# Fitting a helical minibinder to an iguanian lectin domain

How does a small protein grip a surface where a little exposed hydrocarbon sits among many charges? That is the problem at this site on a C-type lectin domain-containing protein from Iguania. A helix displays leucines among glutamates and small polar residues, then runs into a loop. A binder has to cover the leucines while finding partners, or leaving water, for the polar groups around them.

The target sequence is: MFGLHLSLCGLLVVTFFPQGSQGIKCENGWFPYERSCYGYFQDKVTWNEAELECLSQGAESHLASILNEKEMNAVSNSLQHLFKIETPIWIGLYDKGGTHRRWRWIDLSAVNYAPWGKNEPNNKNGKEDCAAMRPTNLTQWNDENCNMRYNYLCKITKP

The starting design, an 83-residue minibinder, is: QDEDDNEDRLLEVIRNLLKLLMRFAKAPDGYNVEEIFDFLLNEFEAHFKKVAGDVGDDEARRVVKIFRRAMERMKKKRKRRKR

The predicted pose of the binder on its target:
């Protein structure tokens, strides 16, 4: 049974119960969460090169912002399930350095959530720092020298 | 140190240009976006080398490579809109 007569109920289900195949559609290799799609890339590049690579995917694509615990858990679970994680993973949080720290998302989202790892951020550079997900615990971040070459995570949010 | 500041400013300009390119992927077919983009890319590379020195040359090459990939993606998107 039966493709049956779910056509009317199916319309209702689509509107009230988002389905993986009926919710946000992402390009091949990208995984969804809510209205966003995320792409994990295994090239080892600097933070700035990673942001440029993300932008090359589309005008609204950036290094990923992760704005709350539910998003963090969903993204980290998808990463662990779908990929082999071998390096820290660049995300879109950065700090320009200077006399006091101002962490910012490159996609201009507000910074209200930052699950730093133990003893982070440590500001060893005194200059511009960048955030990466820890490969041993993707729900925690480290501040890293932006010139390190790591894998990276892009995010596109659909209107 | 001055090279780092110039590199940061150039990277910001390139990010903005790349955003514009990706928006032009939706532009009407009458635009020769590829020629405009090639011109801007060549001007950027020349300018970056002037202000950044030898270290900047490597950065310029990597940035140019990323930019060219974006151009290829833009060309794909425009072809998909045509029959």
């Amino acid at each position: 049974m039966f493709g049956l007569h779910l056509s009317l109920c199916g319309l209702l289900v689509v509107t009230f119960f988002p389905q993986g195949s009926q919710g946000i559609k992402c390009e091949n290799g990208w995984f969804p969460y809510e209205r966003s799609c995320y792409g994990y890339f295994q090239d080892k590049v600097t933070w700035n090169e990673a942001e440029l690579e993300c932008l090359s995917q589309g005008a609204e694509s950036h290094l990923a912002s992760i704005l709350n615990e539910k998003e963090m858990n969903a993204v980290s679970n998808s990463l662990q399930h779908l990929f082999k994680i071998e390096t820290p993973i660049w995300i879109g949080l950065y700090d320009k350095g200077g006399t006091h720290r101002r962490w910012r998302w490159i996609d201009l989202s507000a910074v209200n959530y930052a699950p730093w790892g133990k003893n982070e951020p440590n500001n060893k550079n005194g200059k511009e720092d960048c955030a990466a997900m820890r490969p041993t615990n993707l729900t925690q971040w480290n501040d890293e020298n932006c010139n390190m070459r790591y894998n990276y995570l892009c995010k596109i949010t659909k209107p | 140190q001055d090279e780092d500041d110039n590199e940061d400013r150039l990277l910001e300009v390139i990010r903005n240009l790349l955003k514009l390119l990706m928006r032009f992927a939706k532009a009407p077919d009458g635009y020769n976006v590829e020629e405009i983009f090639d011109f801007l890319l060549n001007e950027f590379e020349a300018h970056f080398k002037k202000v950044a020195g030898d270290v900047g040359d490597d950065e310029a090459r990597r940035v140019v490579k990323i930019f060219r990939r974006a151009m290829e993606r833009m060309k794909k998107k425009r072809k998909r809109r045509k029959r």

All structures and binding outcomes here are predictions, with no experimental measurements behind them.

At the start, the binder lays helices 1 and 3 against the site. Its I14, L18, V63 and I66 gather around the target's L52, while its R15, L18 and K19 lie against the target's L55. Each trial mutates the running best, initially the starting design, and is compared with it. Mutations always name binder residues.

## Along the target's helix and loop

Does M22V do anything to binding at all? Yes, it is predicted to weaken it. The binder's M22, on helix 1, rests against the target's S56, G58 and A59, where helix gives way to loop. With valine, the complex has no reliable modelled arrangement, so there are no new contacts to inspect. Methionine is long and flexible enough to drape over such small residues, and the short, branched valine probably lacks the reach. The starting design remains the running best.

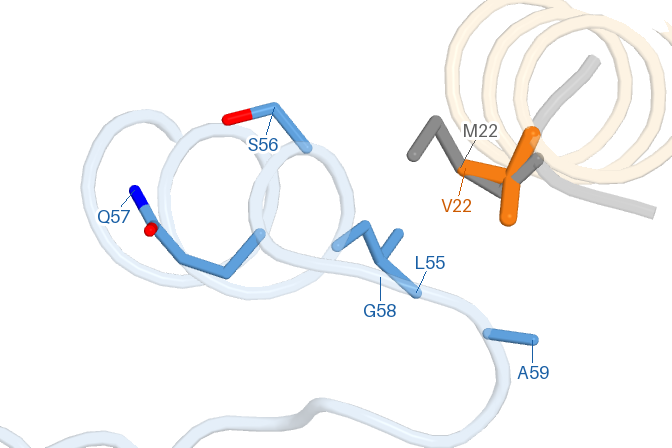
M22V beside the target's S56, G58 and A59, with the old side chain in gray, the new one in orange and target residues in blue. The close-ups each come from a single predicted structure, whose polar contacts are dashed; the text counts only contacts that most of the models share.

What's I14L/I66H likely to do to binding? It is predicted to diminish it. The binder's I14 on helix 1 and I66 on helix 3 both touch the target's L52, and I66 also meets the target's E49 and E53. The double mutant cannot be placed on the target with confidence. Leucine changes the shape of one greasy contact, and histidine brings a polar ring to the other. Either could spoil the cover over L52, and this trial cannot separate them. Both are dropped.

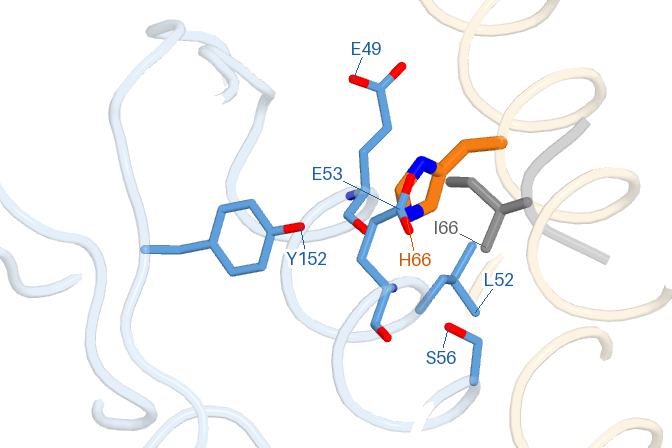
I66H, overlaid on the earlier design's pose, near the target's E49, L52, E53 and S56.

Is K19W likely to make the binder stickier toward the target? No, the prediction is less sticky. The binder's K19, on helix 1, lies against the target's L55, and with tryptophan the binding geometry becomes uncertain. A large hydrophobic ring might seem a natural partner for leucine. Lysine, however, offers a slender hydrocarbon stem with a charged tip that can stay in water, and that combination may suit this spot better. Lysine stays.

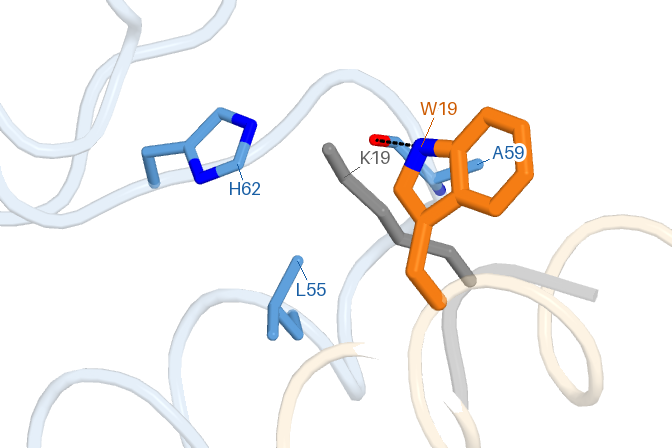
K19W with the target's L55, A59 and H62.

Is R15Y harmful or helpful? Harmful to predicted binding, apparently. The binder's R15, one helical turn before K19, lies across the target's E51 and L55. The tyrosine variant yields no trustworthy model of the complex. Arginine can lay its stem on a leucine while bringing positive charge near a glutamate, and a stiff, neutral ring probably cannot do both jobs. The running best is still the starting design.

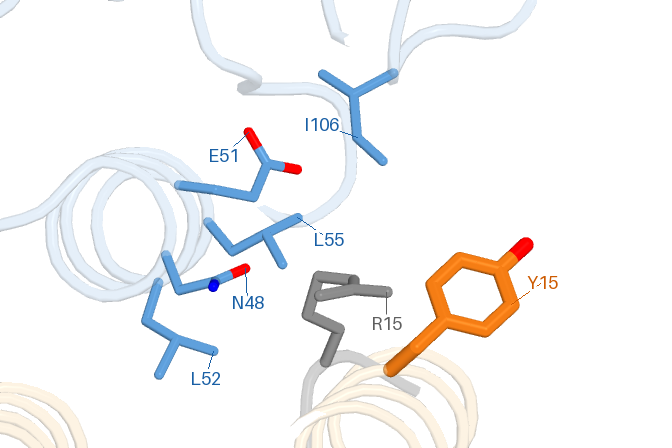
R15Y, superimposed on the earlier design's pose, near the target's N48, E51, L52 and L55.

## The rim and the leucine patch

Does K26E do anything to binding at all? Yes, it strengthens predicted binding. The binder's K26, farther along helix 1, has no lasting contact with the target, whereas E26 forms a hydrogen bond to the backbone of the target's A59. Loops often leave backbone groups available, and a carboxylate is a good acceptor for an exposed amide.

Other contacts appear too. The binder's R15 hydrogen-bonds to the target's N48, and the binder's K19 gains both a hydrogen bond to the A59 backbone and a salt bridge with the target's E60. The benefit may therefore come from a better seating of the whole helix. K26E enters the running best.

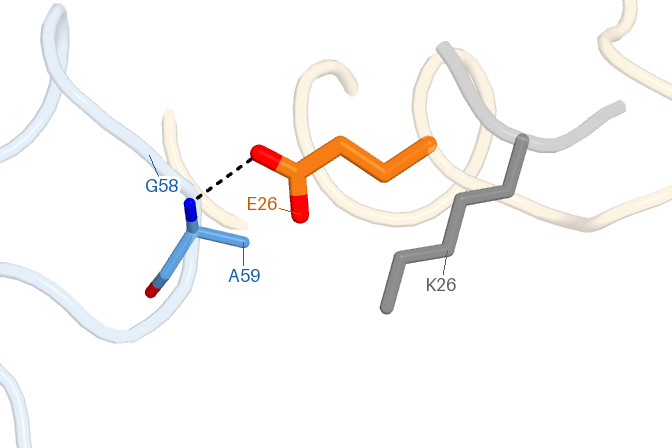
K26E beside the target's G58 and A59.

What's E59M likely to do to binding? The models expect it to enhance it. The binder's E59, on helix 3, sits close to the target's E49, putting two negative charges together. Methionine removes that pairing and makes no persistent contact of its own. The likely gain is relief from repulsion, which shows how a mutation can help without adding a contact. It is carried forward.

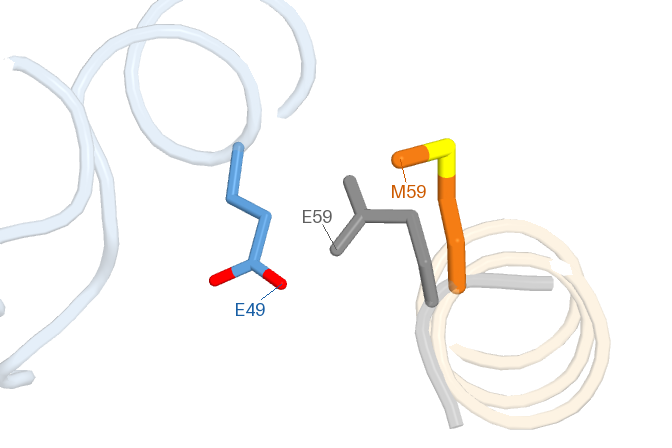
E59M near the target's E49.

Is L11Y likely to make the binder stickier toward the target? Yes, it is predicted to be stickier. The binder's L11, early in helix 1, touches only the target's N48. Tyrosine keeps that contact and also reaches the target's L52, while the binder's K19 now rests against the target's H62. The ring plausibly extends the cover over L52, with a hydroxyl that tolerates the polar surroundings. L11Y joins K26E and E59M in the running best.

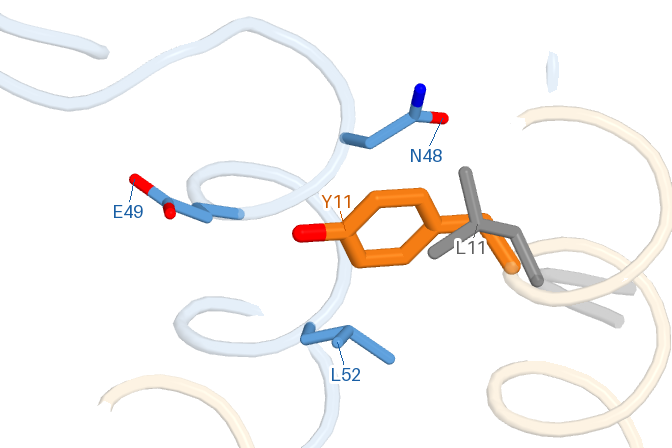
L11Y with the target's N48, E49 and L52.

Is L40G/I66L harmful or helpful? Helpful, according to the prediction. The binder's position 40, on helix 2, has no sustained contact with the target as either leucine or glycine. On helix 3, L66 keeps the contacts that I66 makes with the target's L52 and E53 but no longer touches the target's E49. The binder's K77 also gains a salt bridge with the target's E27.

Leucine keeps position 66 hydrophobic and may let helix 3 settle differently, while glycine could alter the bundle from a distance. Neither is tested alone, so the credit belongs to the pair, and both are carried forward.

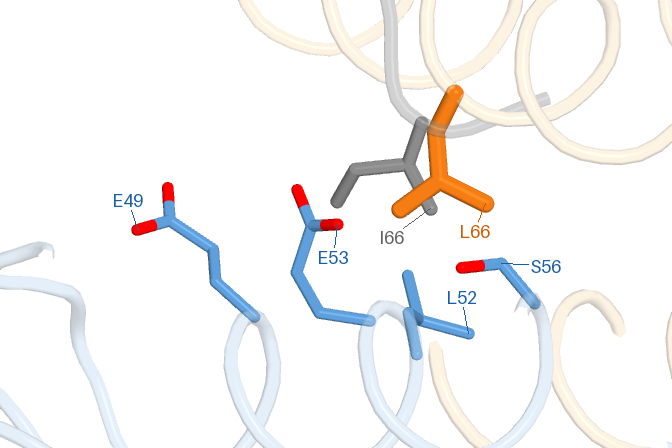
I66L among the target's E49, L52, E53 and S56.

## The length of helix 1 and its neighbours

Does K19H/A70L do anything to binding at all? Yes, it is predicted to weaken it greatly. In the running best, the binder's K19 lies on the target's L55, hydrogen-bonds to the target's H62 and A59 backbone, and forms a salt bridge with the target's E60. The binder's A70, on helix 3, sits against the target's S56. No dependable binding geometry emerges for the double mutant. Histidine may be unable to maintain the lysine's network, and leucine may crowd a space that fits alanine, but this trial does not apportion the loss. Neither is kept.

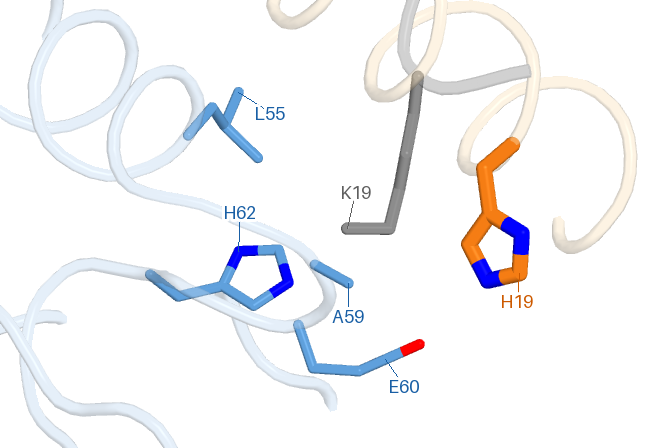
K19H with the target's L55, A59, E60 and H62.

What's D5E likely to do to binding? Likely nothing, as predicted binding is about the same. The binder's position 5, near the start of helix 1, makes no regular contact with the target before or after. The mutation keeps the negative charge and adds one methylene group, which presumably goes unnoticed out here. The running best keeps D5.

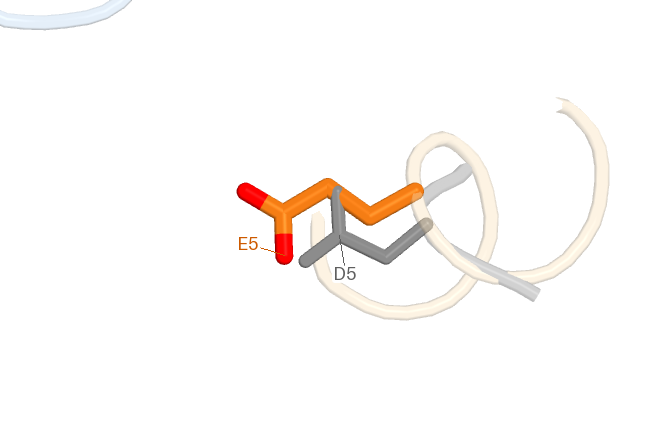
D5E, with no target residue near enough to be drawn.

Is R15H likely to make the binder stickier toward the target? No, it is predicted to be far less sticky. The binder's R15 now hydrogen-bonds to the target's N48 and lies across the target's E51, L52 and L55. With histidine, the model cannot settle on a convincing complex. Histidine is shorter and mostly uncharged at neutral pH, and like tyrosine it replaces a flexible chain with a ring. Both results suggest that arginine's reach and charged tip are worth keeping, even though the target's positive K96 is close by. R15 stays.

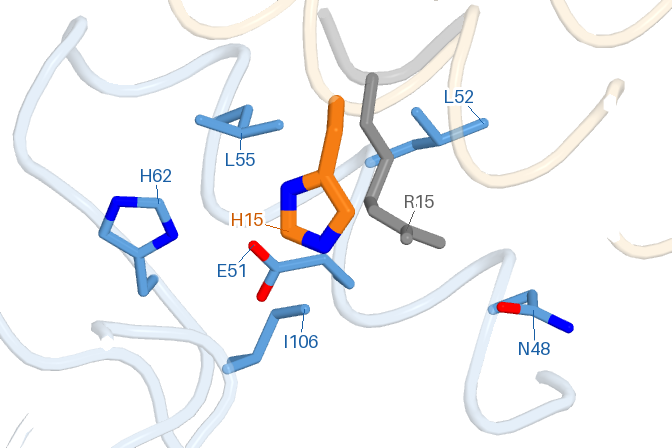
R15H, overlaid on the earlier design's pose, near the target's N48, E51, L52 and L55.

Is R15H/K19H harmful or helpful? Very harmful, in the prediction. The binder's R15 and K19 both touch the target's L55, and between them they form polar links from the target's N48 to its E60 and H62. With two histidines, the binder's placement is again unresolved. R15H causes a large predicted loss by itself, so this trial says little about position 19 except that histidine there offers no rescue. The pair is discarded.

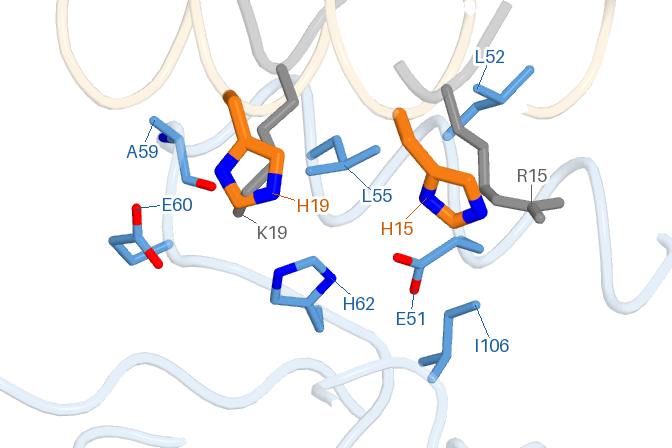
R15H/K19H, superimposed on the earlier design's pose, near the target's E51, L55, A59, E60 and H62.

Does M22V do anything to binding when made in the present running best? Yes, it sharply weakens predicted binding. This time the contacts can be compared. The binder's V22 still touches the target's G58 and A59 but loses methionine's contact with the target's S56. The binder's K19 comes to rest on A59 and gives up its salt bridge with the target's E60, and the binder's R73 loses a hydrogen bond to the S56 backbone.

Shortening one side chain thus disturbs contacts on both binding helices. Together with the earlier valine result, this suggests that methionine helps set how the binder sits against the end of the target's helix. M22 is retained.

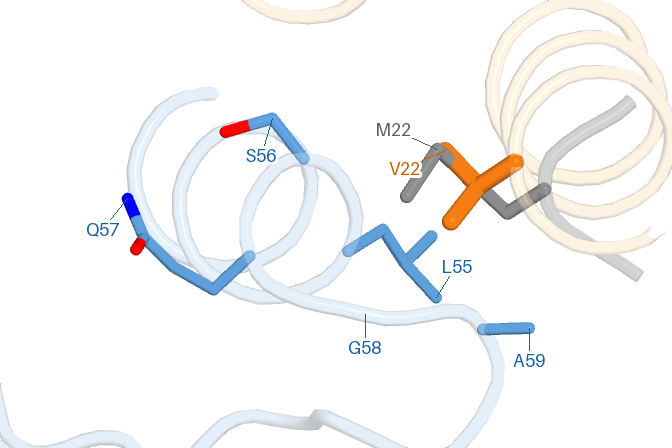
M22V with the target's S56, G58 and A59.

What's K19H, on its own, likely to do to binding? It is predicted to diminish it greatly. The binder's K19 contacts the target's L55, A59, E60 and H62, whereas the histidine variant has no well-defined place on the target. This mutation is therefore enough for a large loss without A70L or R15H, which leaves the effect of A70L unknown. Since tryptophan also fares poorly here, the position seems to need a flexible, positively charged chain that can cross the leucine and reach the loop. The running best is unchanged.

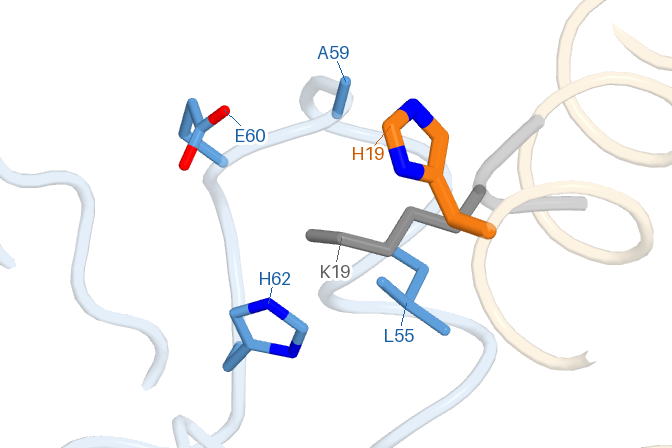
K19H near the target's L55, A59, E60 and H62.

## The centre and the periphery

Is I14M likely to make the binder stickier toward the target? No, it is expected to be less sticky. The binder's I14 touches the target's L52, and so does M14, so the contacts alone do not explain the loss. Isoleucine's compact, branched shape may simply fit better. That would be consistent with the I14L/I66H result, although the second mutation clouds the comparison. Isoleucine is kept.

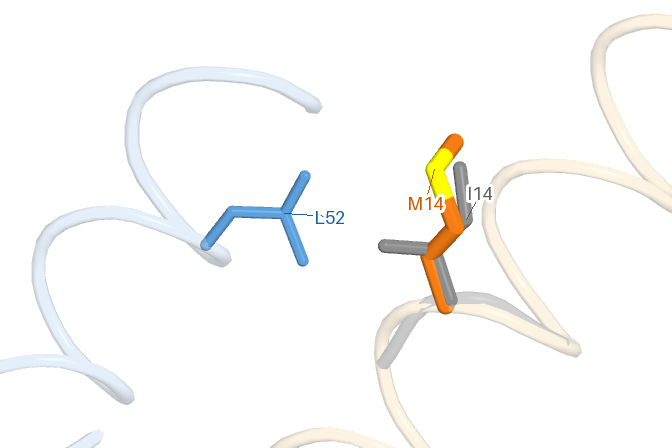
I14M beside the target's L52.

Is K76A harmful or helpful? Neither, apparently, since predicted binding hardly moves. The binder's position 76, on helix 3, has no stable contact with the target as lysine or as alanine, although the neighbouring K77 pairs with the target's E27. Positive charge seems to count for little when it has no partner, even on an acidic site. The mutation is not adopted.

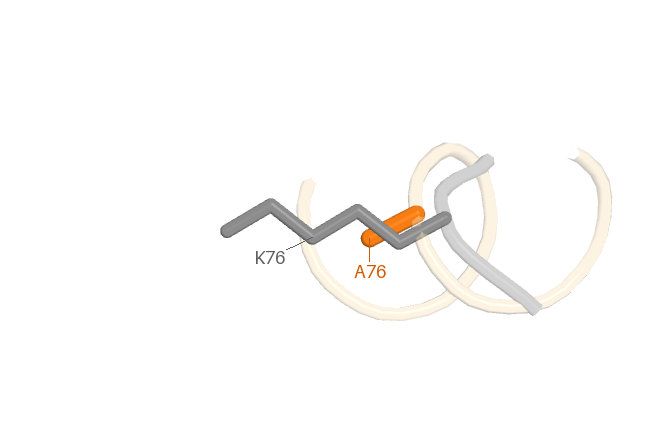
K76A, with no target residue close enough to be shown.

## The whole interface

The best design overall carries L11Y/K26E/L40G/E59M/I66L. It is predicted to bind far better than the starting design, and its interface is modelled with confidence.

Its sequence is: QDEDDNEDRLYEVIRNLLKLLMRFAEAPDGYNVEEIFDFGLNEFEAHFKKVAGDVGDDMARRVVKLFRRAMERMKKKRKRRKR

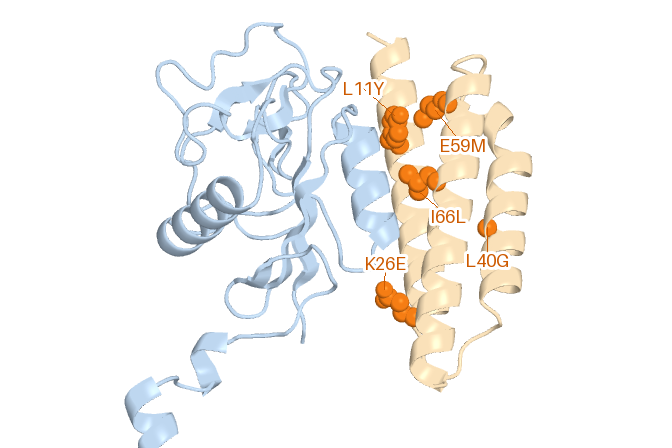
The final complex, with the target in pale blue, the binder in pale orange and the side chains that differ from the start as orange spheres.

What does this target want from a binder? The predictions favor hydrophobic cover over its two exposed leucines. Around the target's L52, that means a tyrosine at binder position 11, isoleucine at 14 and an aliphatic residue at 66, where leucine is supported only together with L40G. The target's L55 is covered by the binder's L18 and by R15 and K19, whose long chains also carry polar tips to the target's N48 and to its loop at A59, E60 and H62.

Where the target's helix meets that loop, the predictions favor the reach of methionine at binder position 22 and a glutamate at 26 that can hydrogen-bond to the backbone. On helix 3, the binder's R62, R69 and K77 pair with the target's E49, E53 and E27, and the binder's R73 hydrogen-bonds to the target's S56, though none of these is tested by mutation.

The changes to avoid, on these predictions, are rings in place of the binder's R15 or K19, a short branched side chain at 22, methionine at 14, and negative charge at 59 facing the target's E49. The substitutions tried at binder positions 5 and 76, which have no partner on the target, make little predicted difference.